# Side-chain swaps in a nanobody against an Actinomycetes peptidase inhibitor of family I36

Target, peptidase inhibitor family I36 from Actinomycetes: MSWKKRTAGTASVMLLAAGGMMVTAPPAAADGPCPANRVCVYDATSFGGNRIASGSTNSCFFPQDFTFGTIVSYDNNLSVDAKVWHYYADVGVYKVARTLVGGGFSSNIGVPNLGAAYGDLVCMGNARP

Starting nanobody, numbered sequentially: QVQLVESGGGLVQAGGSLRLSCAASGITSRIRASGWYRQAPGKERELVAGIYSGVGVTYYADSVKGRFTISRDNAKNTVYLQMNSLKPEDTAVYYCAAGSVPRGFPDYWGQGTQVTVSS

The predicted pose of the binder on its target:
């Protein structure tokens, strides 16, 4: 039960997955839920769309290495946080735009353009830009 | 200079499996990410799966996640794409690609291998 089996009580998953359940009922399980000991980010709601997964707990990746769009949903099966850093090119600094809490998930993060800019990165654990 | 050579393509019935291989040679130490793109006739080339060289980070396009698995054998400098539950829609030329910079178009490309999935 990798995608928060505890999820039977997770209203957000039930509500969103049911948007036409009789039409799209095959849950992400047929496409593979986020594996244990990985953090997963998705470019669509409800763990849909393209997926980047990381089993690392102390490194970073650039969504743009995979021409990834906006991080829209996530499932973090790691024990450490993953932080999405935005690069402000005009001042040359990184700032945390969103923390994807270890053990947490969201079917719709709601942050526009999260992770989508050139130079943006996701860092697990104590890793930093 | 990096050279990429694909192998493993062919004709297979729907529901079948194929494994593609991409052997890299040359100065491979600067490669950050490798991946498989595919291009069907009349369509744009799309990234279907990607993998980092030094850390456990993978990417899958929505259309293949749960069916395709990308992996890397560091000793052989080879990236694999295991394709299961193949569909006619997976018919394309598959290209191995690799890049040394953190975004955009890969720096190196193979010549491609044809995968054809029949009904």
């Amino acid at each position: 039960m990798s995608w928060k089996k505890r999820t039977a009580g997770t209203a957000s998953v039930m509500l969103l997955a049911a948007g036409g359940m009789m039409v799209t009922a095959p849950p992400a399980a047929a496409d593979g839920p986020c594996p244990a000991n990985r953090v997963c980010v998705y470019d669509a709601t409800s763990f849909g769309g393209n997926r980047i997964a990381s089993g690392s707990t102390n490194s970073c990746f650039f969504p743009q290495d995979f021409t990834f769009g906006t991080i829209v949903s996530y499932d973090n099966n790691l024990s450490v946080d993953a932080k999405v850093w935005h690069y402000y090119a005009d001042v040359g600094v990184y700032k945390v735009a969103r923390t994807l809490v270890g053990g947490g998930f969201s079917s719709n993060i709601g942050v526009p353009n999260l992770g989508a800019a050139y130079g943006d990165l996701v860092c697990m654990g104590n890793a930093r830009p | 200079q990096v050279q990429l050579v694909e192998s493993g393509g062919g004709l297979v019935q729907a529901g079948g499996s194929l494994r593609l291989s991409c052997a890299a040679s040359g100065i491979t130490s600067r490669i950050r990410a490798s991946g498989w793109y595919r291009q069907a006739p009349g369509k744009e080339r799309e990234l279907v799966a990607g993998i980092y060289s030094g850390v456990g980070v993978t990417y899958y396009a929505d259309s293949v996640k749960g069916r395709f698995t990308i992996s890397r054998d560091n000793a052989k400098n080879t990236v694999y794409l295991q394709m299961n539950s193949l569909k006619p829609e997976d018919t394309a030329v598959y290209y191995c690609a690799a890049g040394s910079v953190p975004r955009g178009f890969p720096d190196y490309w193979g010549q491609g291998t044809q995968v054809t999935v029949s009904s």

The structures here were computed, so every effect on binding is a prediction rather than a measurement.

## Y52→A

Following Y52→A, the target was predicted to be bound about as well as by the parent, the starting nanobody. In CDR2, Y52 had packed against target F61, D65 and F66 and hydrogen-bonded to D65 and the F62 backbone. Alanine only grazed F66, and binder V57 lost contact with target S54. However, binder R103 gained packing on target D65 and a hydrogen bond to the Y118 backbone, which may have compensated. The swap was not kept.

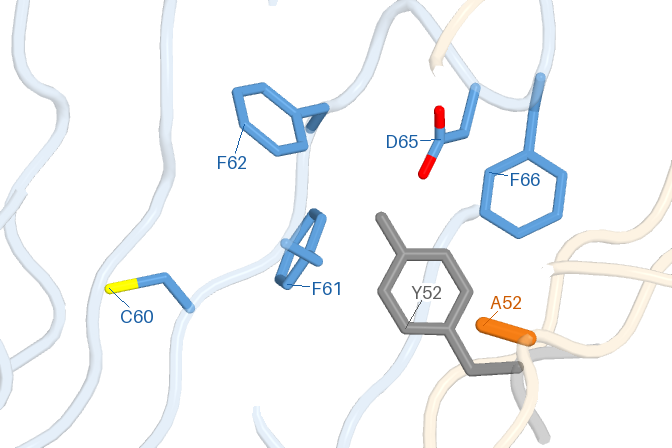
Y52→A near target F61, F62, D65 and F66, with the old side chain gray, the new one orange and target residues blue. Here and below, any dashes link polar atoms that lie close in one sampled model; the description keeps to bonds found in a majority of the models.

## G56→T

The next mutant, G56→T, was modelled as a far looser binder than the parent. This CDR2 glycine had shared a backbone hydrogen bond with target G55. With threonine no reliable complex emerged, so any explanation is tentative, but a side chain that branches next to the backbone may have disturbed that pairing.

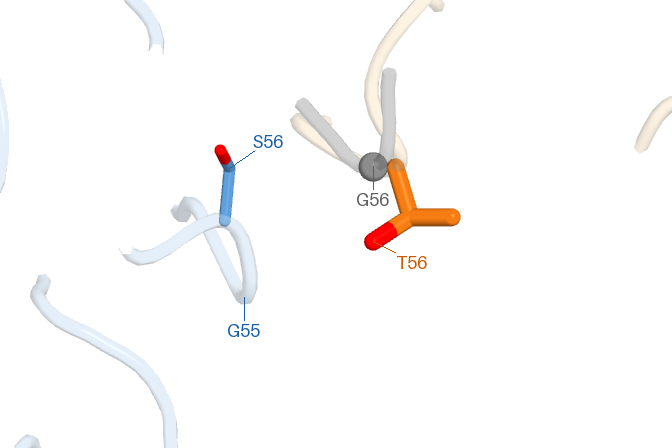
G56→T laid onto the parent's pose, beside target G55 and S56.

## Y59→R

With Y59→R, predicted affinity fell sharply. Y59, also in CDR2, had rested against target N50, I52, F66 and F68, a largely hydrophobic patch. The mutant could not be placed with confidence, perhaps because a flexible, charged chain was a poor substitute for a ring there.

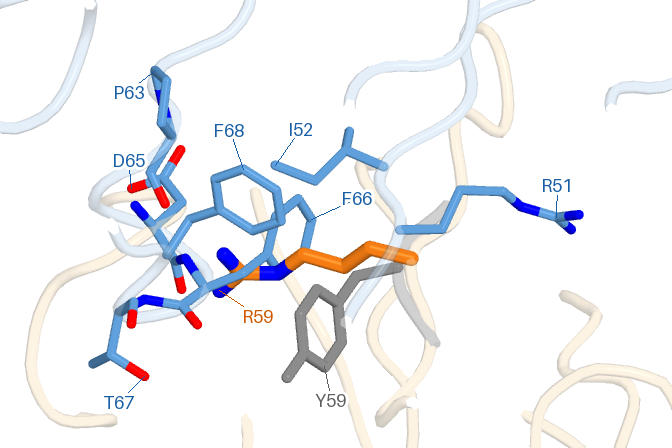
Y59→R superimposed on the parent's pose, near target I52, F66 and F68.

## Y59→Q

Introduced into the parent, Y59→Q was a major setback for predicted binding, again leaving the pose uncertain. Glutamine is uncharged, so charge alone could not explain both results. Neither replacement offered tyrosine's broad, flat face to target I52, F66 and F68.

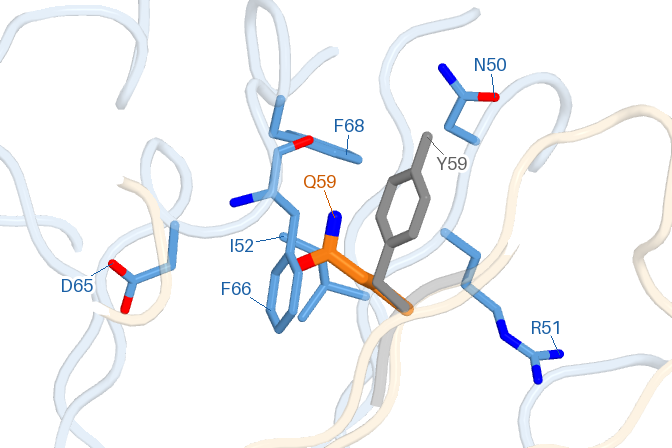
Y59→Q overlaid on the parent's pose, near target N50, I52, F66 and F68.

## Y52→L

It seemed from the model that Y52→L was highly unfavorable to binding, and no dependable pose was found. Leucine could not make tyrosine's hydrogen bonds to target F62 and D65. Neither could the tolerated alanine, however, so the lost contacts did not explain the result.

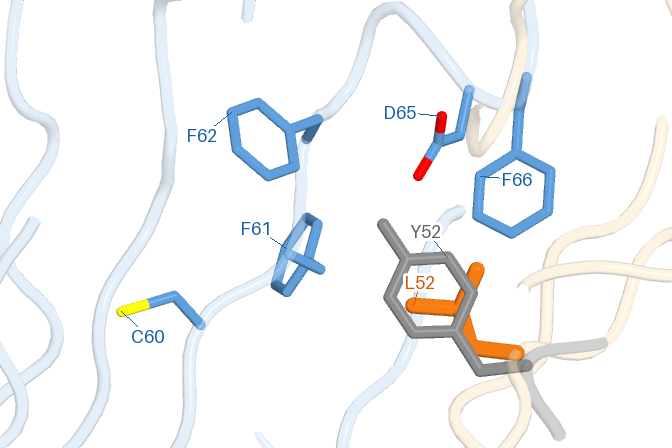
Y52→L set into the parent's pose, among target F61, F62, D65 and F66.

## G56→R

Following G56→R, the target was expected to be bound far more weakly than by the parent. Where glycine had paired with the backbone of target G55, arginine introduced both bulk and positive charge. Either might have interfered, but the modelled complex was too uncertain to distinguish them.

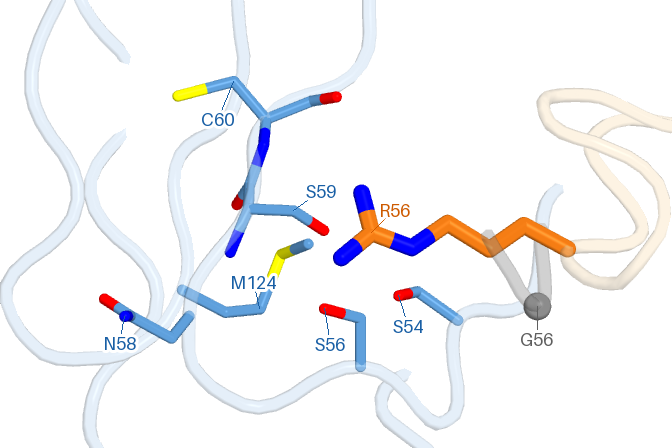
G56→R laid onto the parent's pose, near target S54, S56, N58 and S59.

## V57→F

The V57→F mutant was predicted to be a much looser binder than the parent, with no convincing placement on the target. This CDR2 valine had fitted against target S54, F61 and F66. Phenylalanine preserved the hydrophobic character but probably needed more room than was available.

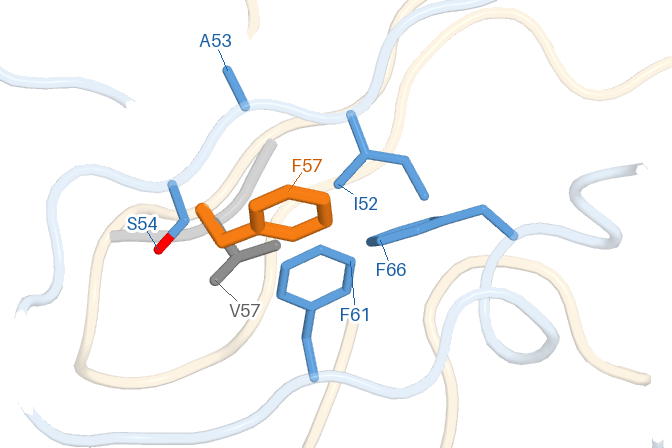
V57→F superimposed on the parent's pose, beside target S54, F61 and F66.

## G50→D

With G50→D, computed affinity dropped steeply and the binding mode became unclear. Binder G50, in CDR2, had only brushed target F66. Aspartate plausibly forced a charge against that ring and near the acidic target D65. A position with little contact can still be intolerant of change.

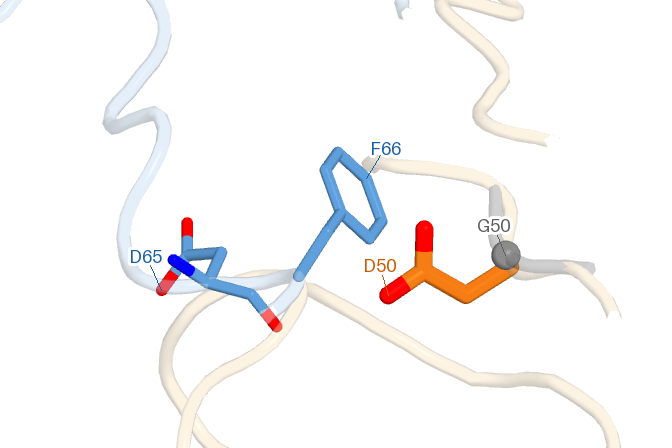
G50→D overlaid on the parent's pose, next to target D65 and F66.

## Y59→F

Despite keeping the ring, Y59→F was a large setback for modelled binding and gave no trustworthy pose. The swap removed only a hydroxyl, for which no hydrogen bond to the target had been seen. Packing on target N50, I52, F66 and F68 therefore did not explain why only tyrosine served among the residues tried.

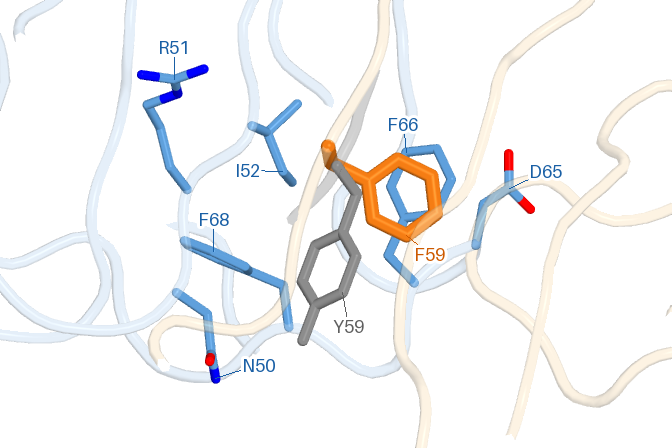
Y59→F set into the parent's pose, near target N50, I52, F66 and F68.

## Y52→F

Placed in the parent, Y52→F appeared very unfavorable to predicted binding, and the complex could not be modelled reliably. Phenylalanine lacks the hydroxyl suited to hydrogen bonding with target F62 and D65. One reading that fitted all three swaps here was that a bulky side chain needed that polar tip, whereas alanine was small enough to leave those target groups accessible.

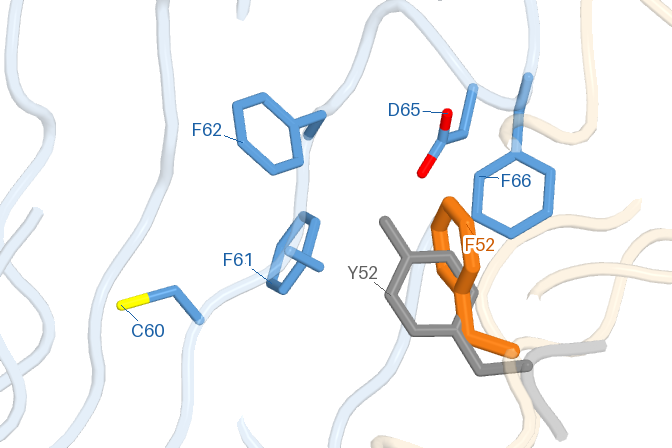
Y52→F laid onto the parent's pose, among target F61, F62, D65 and F66.

## V57→M

Following V57→M, predicted binding was far worse than the parent's, with no well-defined pose. Methionine is more flexible than phenylalanine but also reaches farther than valine. Together, the two mutants suggested that the space beside target F61 and F66 suited a compact side chain.

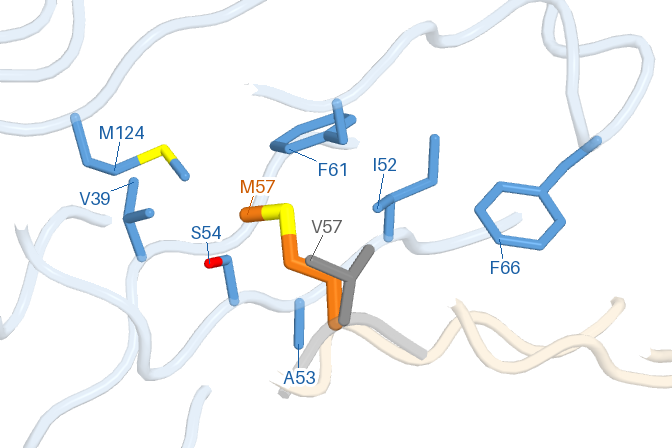
V57→M superimposed on the parent's pose, near target I52, S54, F61 and F66.

## V101→I

The V101→I mutant was computed to be a far looser binder than the parent. In CDR3, V101 had made only glancing contact with target D65. Isoleucine made no consistent contact, and the nanobody shifted on the target. The contacts did not reveal why one extra carbon mattered so much.

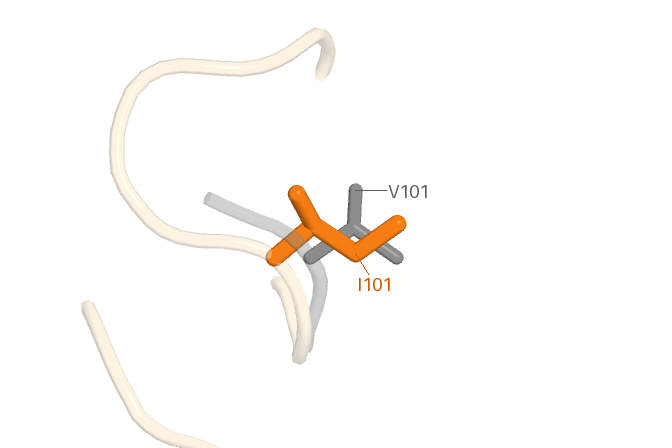
V101→I with the parent laid onto the new pose, and no target residue close enough to draw.

## R103→Y

With R103→Y, expected affinity fell a long way. This CDR3 arginine had packed on target Q64 and Y118 while its backbone hydrogen-bonded to D65. No credible pose was obtained with tyrosine, whose rigid ring may have hindered that backbone approach.

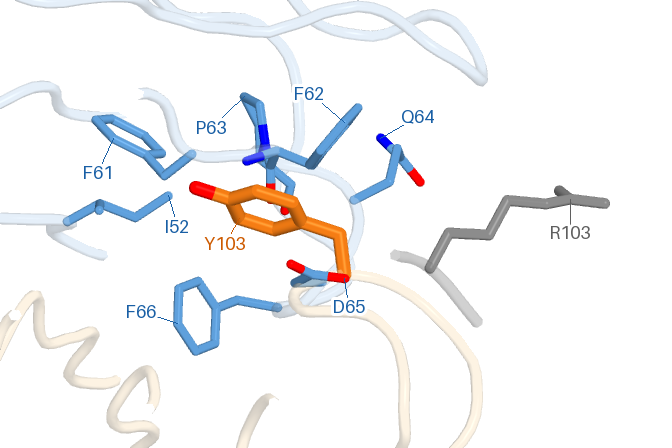
R103→Y overlaid on the parent's pose, near target F62, P63, Q64 and D65.

## R103→G

Introduced into the parent, R103→G was an improvement for predicted binding. Glycine gave up the packing on target Q64 and Y118 but retained the backbone hydrogen bond to D65. The backbone thus seemed to be what mattered, and removing the side chain may have let the loop settle more comfortably. This mutant became the parent.

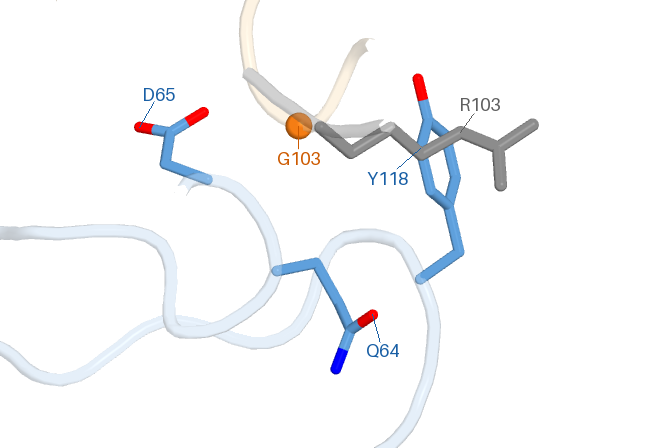
R103→G beside target Q64, D65 and Y118.

## G56→D

It seemed that G56→D, placed in the parent carrying G103, was favorable to predicted binding. Aspartate kept glycine's backbone pairing with target G55 and added a salt bridge to R38, another hydrogen bond to the G55 backbone, and a bond from its own backbone to S54. Binder V57 lost its packing on target S54.

Charge complementarity offered a likely explanation: threonine could not form this salt bridge, and arginine would be repelled by target R38. Those swaps had been made before R103→G, though, so the comparison was imperfect. G56→D was kept.

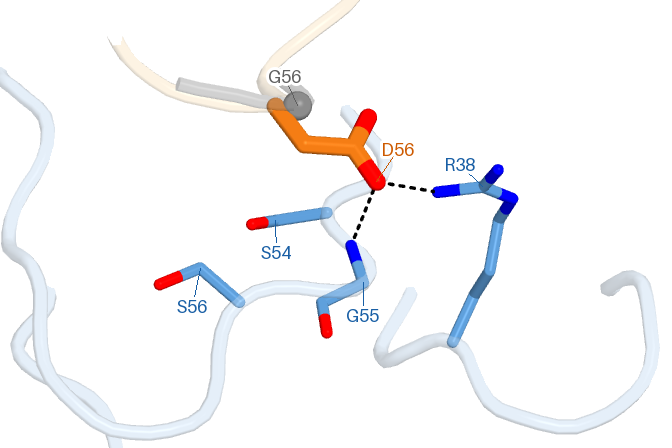
G56→D with target R38, S54, G55 and S56.

## The resulting design

The best design carried G56→D + R103→G. It had a confidently modelled interface and was predicted to bind far better than the starting nanobody.

Its sequence: QVQLVESGGGLVQAGGSLRLSCAASGITSRIRASGWYRQAPGKERELVAGIYSGVDVTYYADSVKGRFTISRDNAKNTVYLQMNSLKPEDTAVYYCAAGSVPGGFPDYWGQGTQVTVSS

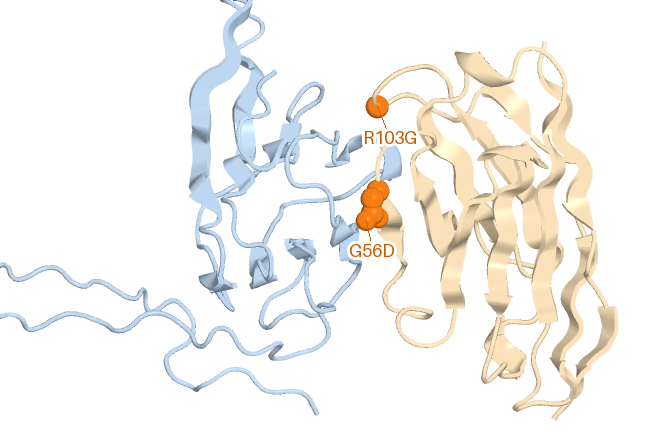
The whole final complex, with the target pale blue, the binder pale orange and the changed side chains as orange spheres.

## What this target wants from a binder

The predictions favored a CDR2 laid along the target's backbone, with binder D56, T58 and Y60 hydrogen-bonded to target G55, A53 and R51, respectively. Binder L47, Y52, V57 and Y59 surrounded target F66. They favored tyrosine at binder position 59, compact valine at 57, and aspartate at 56 to meet target R38. At 52, tyrosine supplied both packing and hydrogen bonds, although alanine was tolerated.

In CDR3, the models preferred glycine at 103, its backbone bonded to target D65, beside P102 resting on target F62. Binder R32 also formed a salt bridge with target D65 in the final model, although that position was never varied.

The predictions argued against larger side chains at binder positions 57 and 101, aspartate at 50, leucine or phenylalanine at 52, threonine or arginine at 56, tyrosine at 103, and every replacement tried at 59. Even conservative swaps could be costly against this surface.